# Design review: a minibinder against a clostridial ATP synthase subunit

The target is an ATP synthase delta/epsilon chain alpha-helix domain-containing protein from Clostridium, possibly just one domain of it.

Target sequence: MSSTFKMQIITPEKTAFDGDIQSITVQTGEGYIELMARHESILLKTLPTIAKVILGDGTKAEYFISGGIAKFEGNELKLCVGALETKEDIDLGRAKEAKDRAEKRLKESNWNEKRAQAALQRSILRIRLKEQ

Starting 76-residue minibinder: DIDELIKEDVEKYLEELRKKGKVPKIIYDLILEFYFEEFNEIVEEIEDETEESPIKIIKKIKKQLKKFLGEEEEEE

Folding the sequences together gives this model.
């Protein structure tokens, strides 16, 4: 019933999460996907989201994760992301400044639109997690 | 441009892994797309001061890739 699998969430600085979990829900280009124990092998791009995790003990956690790559293989999940942040990690002022910068870049048309949209999405999600 | 230098070095590293058969093209493309879209976030997540050289940023990116790809079990 409470089957678990190992998850690692890896940022450039560190392995920001390393533990057994029951499930994680992440966003992809085709919608949300829930990964659970013994999920078939999968490799996919993830989008910035508030990831919903059921920890190994059954408690719930929510993390902001930036966009990344998810690899589920051998009952282990590795997420390669730019950042992982809890509500406590988020600085609302910085998130609002990042939102303003991203909105400005979208108006300037000389910026890569994909990069600016990703930055905007990251800032909006950080604000949402902090204020919920 | 510093993000172009970092991108070029990461591409070289991935191409070396591809030659060893460790990174299929689909994984290669996903990794490049990830770093392109998340570059500013990655730089900000590397918290050692703004004096960080491109070399140090590249080293951290390679360390992240090694953990993700499973290459680092080769201990020091």

The site spans a patch of target strands bearing I10, L43, I69 and C80, the loops around P12 and G82, and neighboring helices rich in arginine. The binder met it mainly with its second and third helices. All structures and binding outcomes here were computed, and none was measured. Each trial was compared with the working design, the best one up to that point, and every swap refers to a binder residue.

## Trial 1

E41->Y + K60->H gave a far poorer predicted binder, and both swaps were dropped. Binder E41 had formed salt bridges with target R122 and R126, and binder K60 with target E13. The variant had no reliable pose, so tyrosine's bulk and the loss of lysine's charge are only possible causes.

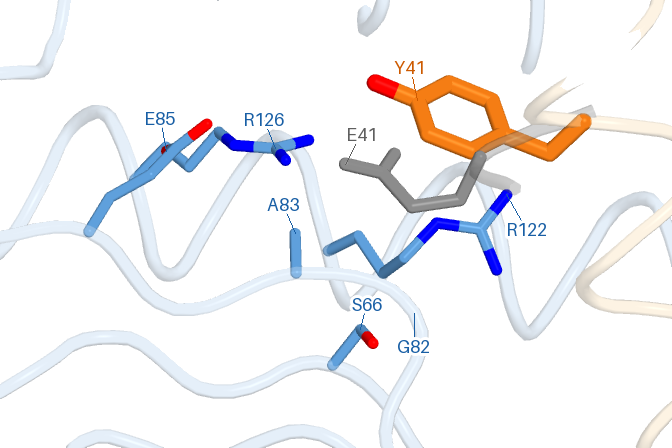
E41->Y is laid onto the earlier pose near target A83, R122 and R126, with the old side chain gray, the new one orange and target residues blue. Each close-up shows one of several predicted models, with close polar atoms joined by dashes; the description keeps to bonds found in a majority of the models.

## Trial 2

With D3->A + E47->K, the design was predicted to bind worse and was set aside. Alanine gave up the salt bridge from binder D3 to target R115, while position 47 made no lasting contact before or after. The pose also moved, separating binder I42 from target P12, so the cost may have extended beyond the lost charge pair.

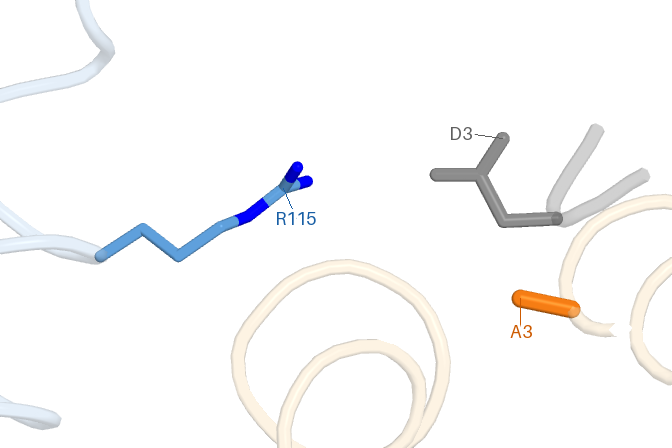
D3->A is shown beside target R115.

## Trial 3

E41->S + E45->A left predicted binding about the same, and the working design stood. Serine still lay against target R122 but lacked the glutamate's salt bridges, and position 45 only grazed the target either way. A negative charge at binder position 41 therefore seemed dispensable in this pose.

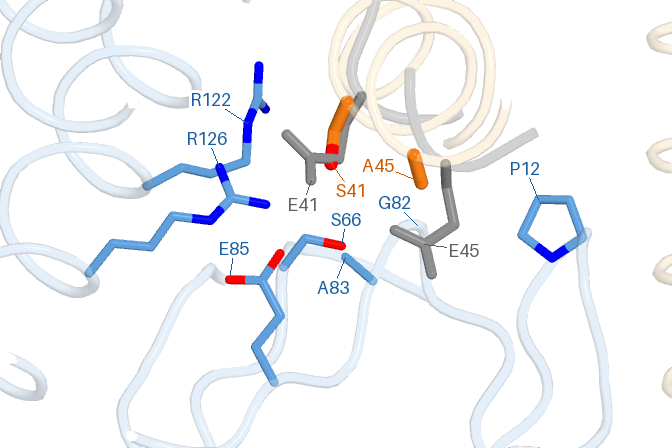
E41->S and E45->A are shown near target G82, A83, R122 and R126.

## Trial 4

The variant with E37->R + F68->Q was predicted to bind far worse and was discarded. Binder E37 had paired with target K45, which arginine would be expected to repel. Binder F68 had covered target I69, C80 and the stems of K71 and K78, a surface probably ill suited to a polar amide. No dependable pose emerged to test either explanation.

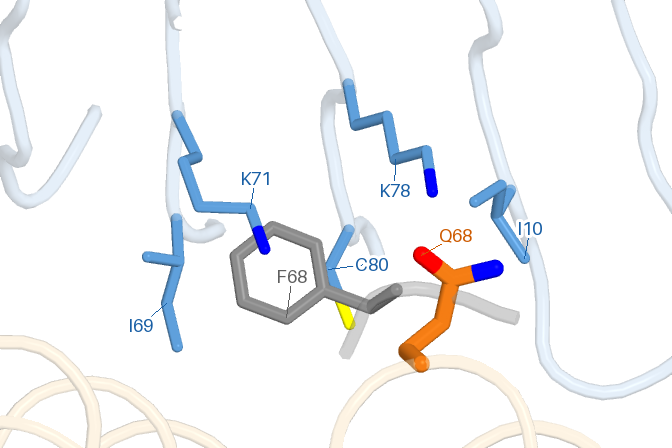
F68->Q is overlaid on the earlier pose, by target I69, K71, K78 and C80.

## Trial 5

E8->K + E38->M produced a better predicted binder, which became the working design. Binder E38 had hydrogen-bonded to target S66 and G67 and paired with R122. In a shifted pose, methionine instead rested on target P12, V81 and G82, where a flexible nonpolar chain plausibly fits well. Binder E41 took up a hydrogen bond to target S66. Position 8 stayed off the interface, making methionine the likelier contributor, though it was not tested alone.

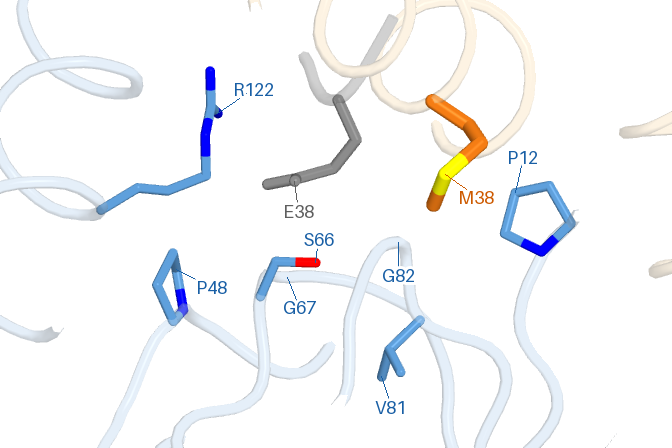
E38->M is shown among target P12, S66, V81, G82 and R122.

## Trial 6

After K60->S + Q64->N, the design was predicted to bind much worse, and neither swap was kept. Serine touched target P12 but lost the salt bridge to E13. Asparagine preserved the glutamine's packing, with its backbone hydrogen bonds now going to target I10 and T11 instead of I10 and V81. The lost charge pair may have mattered, as may asparagine's weaker preference for helices.

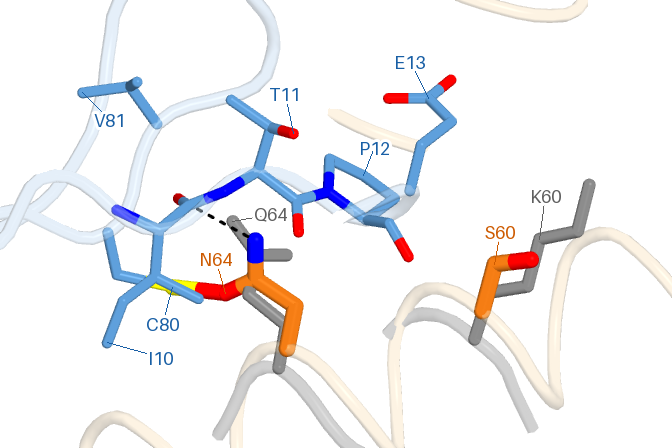
Q64->N and K60->S are shown against target I10, T11, P12, E13 and V81.

## Trial 7

F34->W + E45->R made a far poorer predicted binder and was rejected. Tryptophan occupied the same patch of target G68, I69 and C80, adding a hydrogen bond to the C80 backbone. Binder E45, which since trial 5 had paired with target R122 and R126, became a positive charge close to R126. The new arginine paired with target E13, while binder K60 lost that partner. Charge reversal seems the more evident liability, but the larger ring was not cleared.

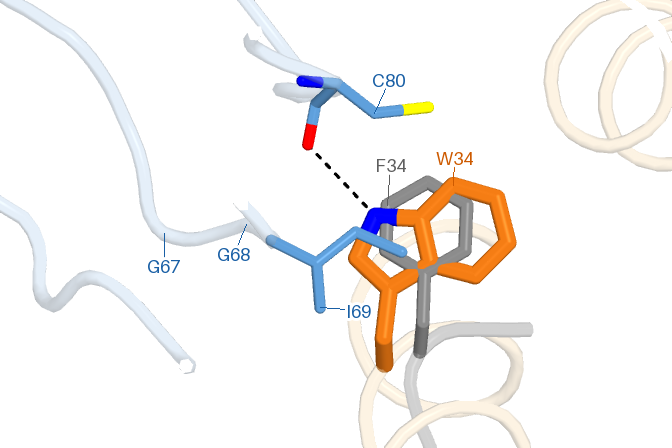
F34->W is shown over target G68, I69 and C80.

## Trial 8

E33->I + F68->E was predicted to bind far worse, leaving the working design unchanged. Isoleucine could not replace the salt bridge from binder E33 to target K45. Glutamate put a charge where the binder's ring had covered target I69, A70 and C80, probably a bad exchange despite the nearby lysines. The variant's pose was too uncertain to interpret.

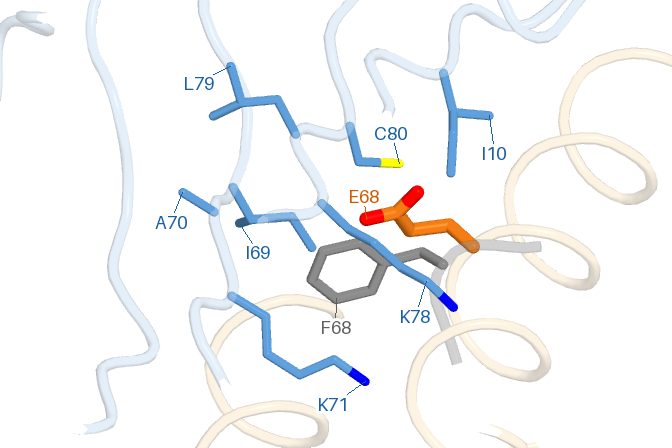
F68->E is placed on the earlier pose, near target I69, A70, K71, K78 and C80.

## Trial 9

A better predicted binder came from I27->L + N40->F, and both swaps were carried forward. Leucine kept the contact with target L43. Phenylalanine, like the asparagine before it, lay against target R115, and an aromatic face can pair favorably with arginine's flat, charged group. Binder E44 also traded its salt bridge with target R122 for ones with R101 and R105. Any of these changes could have contributed.

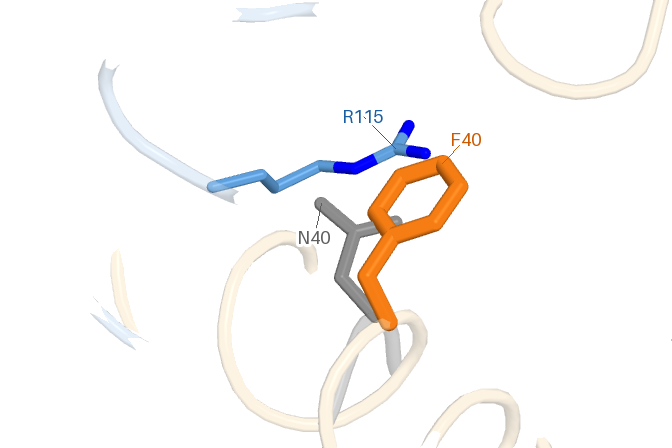
N40->F is shown next to target R115.

## Trial 10

The design carrying E44->D + Q64->A was predicted to bind better and became the new working design. The shorter aspartate kept the salt bridge to target R105 and exchanged R101 for R115. Alanine gave up the glutamine's hydrogen bonds to the backbone of target I10 and V81 and only brushed the surface, so those bonds appeared inessential. A small, helix-favoring residue may have let its neighbors settle: binder K60 gained contact with target P12, and binder K67 a hydrogen bond to target T15.

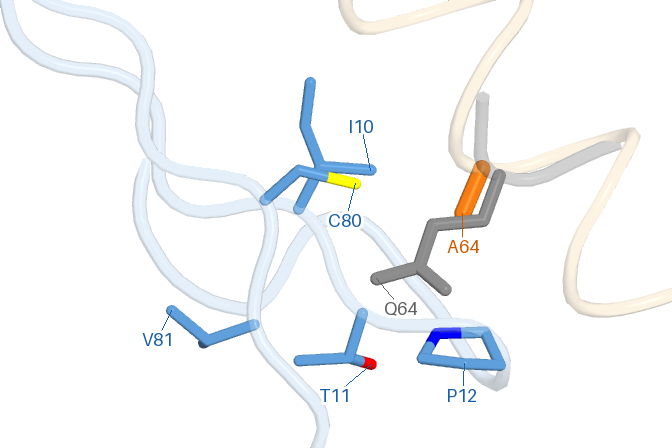
Q64->A is shown facing target I10, T11, P12, C80 and V81.

## Trial 11

F34->L + F40->W yielded a poorer predicted binder and was not retained. Leucine still met target G68, I69 and C80, and tryptophan still met target R115, but binder L30 came away from target L44 and K45. Changing the size of these side chains may have altered how the helix sat.

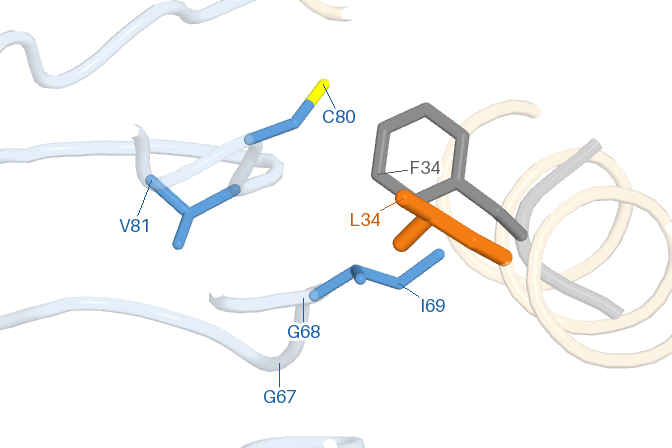
F34->L is shown against target G68, I69 and C80.

## Trial 12

I26->K + I42->M was predicted to bind worse, so the working design remained. Binder I26 had only skimmed target L43, whereas lysine lay against it and hydrogen-bonded to its backbone. Methionine kept the isoleucine's contact with target P12. These contacts did not explain the decline.

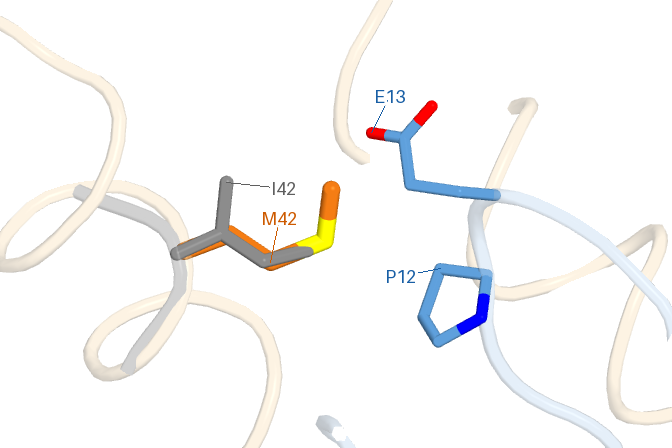
I42->M is shown beside target P12 and E13.

## Trial 13

With I31->T + I42->H, the variant was a much poorer predicted binder and was dropped. Threonine made fuller contact with target I69 than isoleucine had, and histidine reached target G82 as well as P12. However, binder L30 lost target L44, K45 and I69. Both swaps brought polar groups to largely nonpolar surroundings, which may have outweighed the added contact.

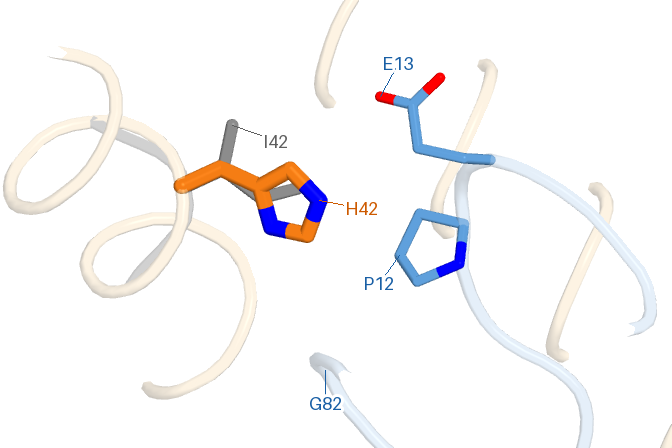
I42->H is shown near target P12, E13 and G82.

## Trial 14

E15->D + I31->L was predicted to bind far worse and went no further. Binder position 15 stayed away from the target, and position 31 remained in marginal contact with target I69. Yet binder L30 lost target L44 and K45, and binder F68 lost target L79. An indirect effect on the packing of the binder's helices is possible, though the local contacts offered no explanation.

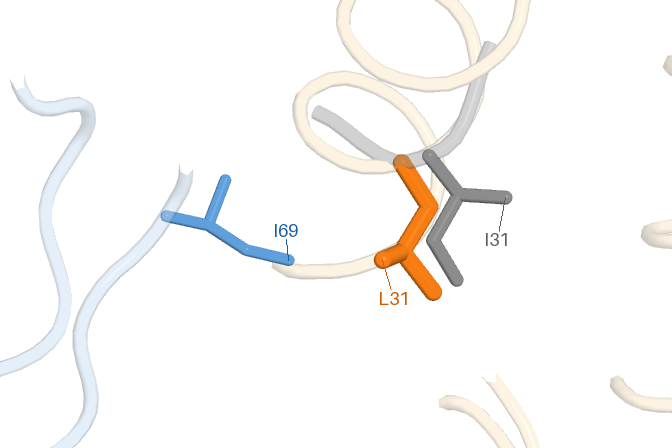
I31->L is shown by target I69.

## Trial 15

L27->N + L65->R resulted in a far poorer predicted binder, and both leucines stayed. Asparagine lost the contact with target L43, as did nearby binder L30. Arginine lost the light touch of binder L65 on target I69 and C80. Polar side chains probably suited neither this hydrophobic surface nor the binder's own core.

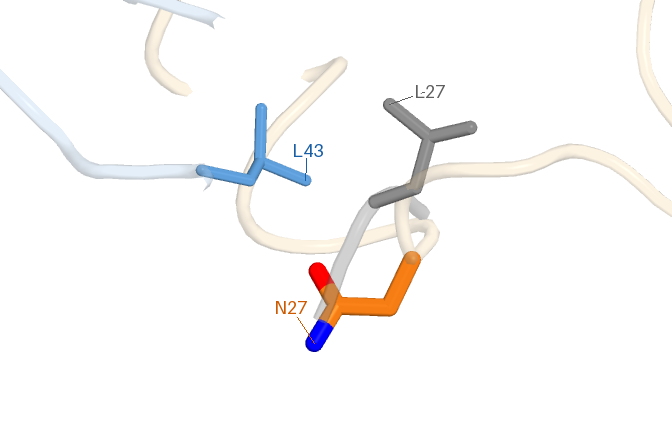
L27->N is shown near target L43.

## Trial 16

The pair E47->Q + F68->R was predicted to bind much worse and was discarded. Binder E47 had no persistent target contact, whereas binder F68 had spanned target I69 to K71 and K78 to C80. Arginine would bring a positive charge between those lysines. As with the other variants lacking F68, no trustworthy pose formed, which pointed to the ring's importance, although each carried a second swap.

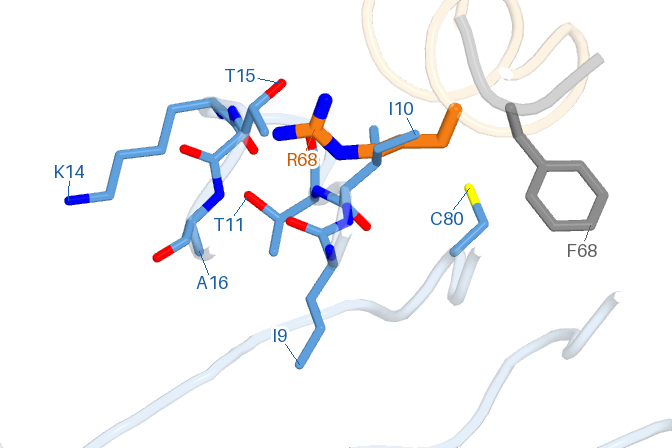
F68->R is superimposed on the earlier pose, near target I10, T11, T15 and C80.

## Trial 17

I31->L + E41->Q gave a far poorer predicted binder and was not adopted. Glutamine kept the glutamate's hydrogen bond to target S66 and its packing on R122, and also reached G82. Leucine again hardly met target I69, and binder L30 and F68 lost the same contacts as in trial 14. That repetition made I31->L the likelier cause.

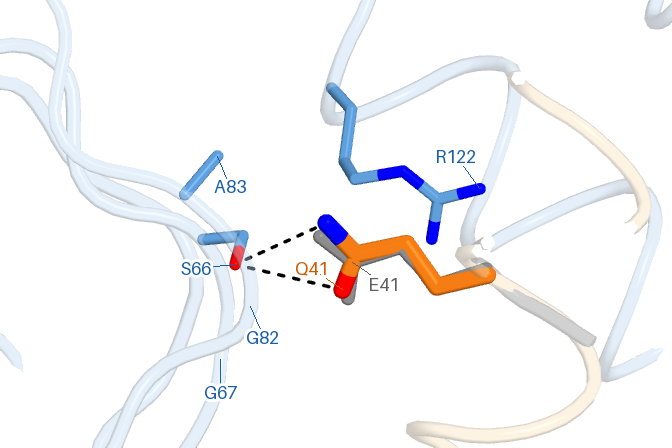
E41->Q is shown among target S66, G82 and R122.

## The final design

The best design overall came from trial 10 and carried E8->K + I27->L + E38->M + N40->F + E44->D + Q64->A. It was predicted to bind far better than the start, with a confidently modelled interface.

Final sequence: DIDELIKKDVEKYLEELRKKGKVPKILYDLILEFYFEMFFEIVDEIEDETEESPIKIIKKIKKALKKFLGEEEEEE

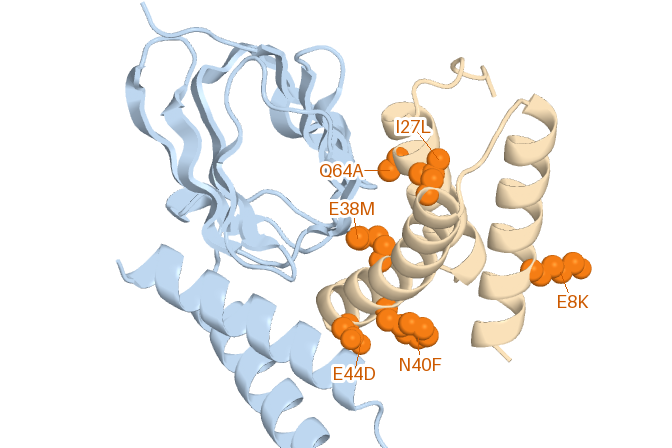
The whole final complex is shown with the target pale blue, the binder pale orange and the side chains that differ from the start as orange spheres.

## What the target wants

The predictions favored nonpolar cover over the target's strands: binder L27 and L30 on target L43, and phenylalanines at binder positions 34 and 68 on target I69 and C80. They also favored binder M38 and I42 against target P12, phenylalanine at position 40 against target R115, and a small alanine at position 64.

Around that center, the favored design matched the target's charges. Binder E33 and E37 paired with target K45, binder D44 with target R105 and R115, binder E45 with target R122 and R126, and binder K60 with target E13.

The predictions disfavored variants with polar or charged residues at binder positions 27, 42, 65 or 68, arginine at 37 or 45, or a replacement for K60. They also favored keeping binder I31 despite its slight target contact, and poorer variants repeatedly pulled binder L30 away from target L44 and K45. Because swaps always came in pairs, each preference for a single position remains an inference.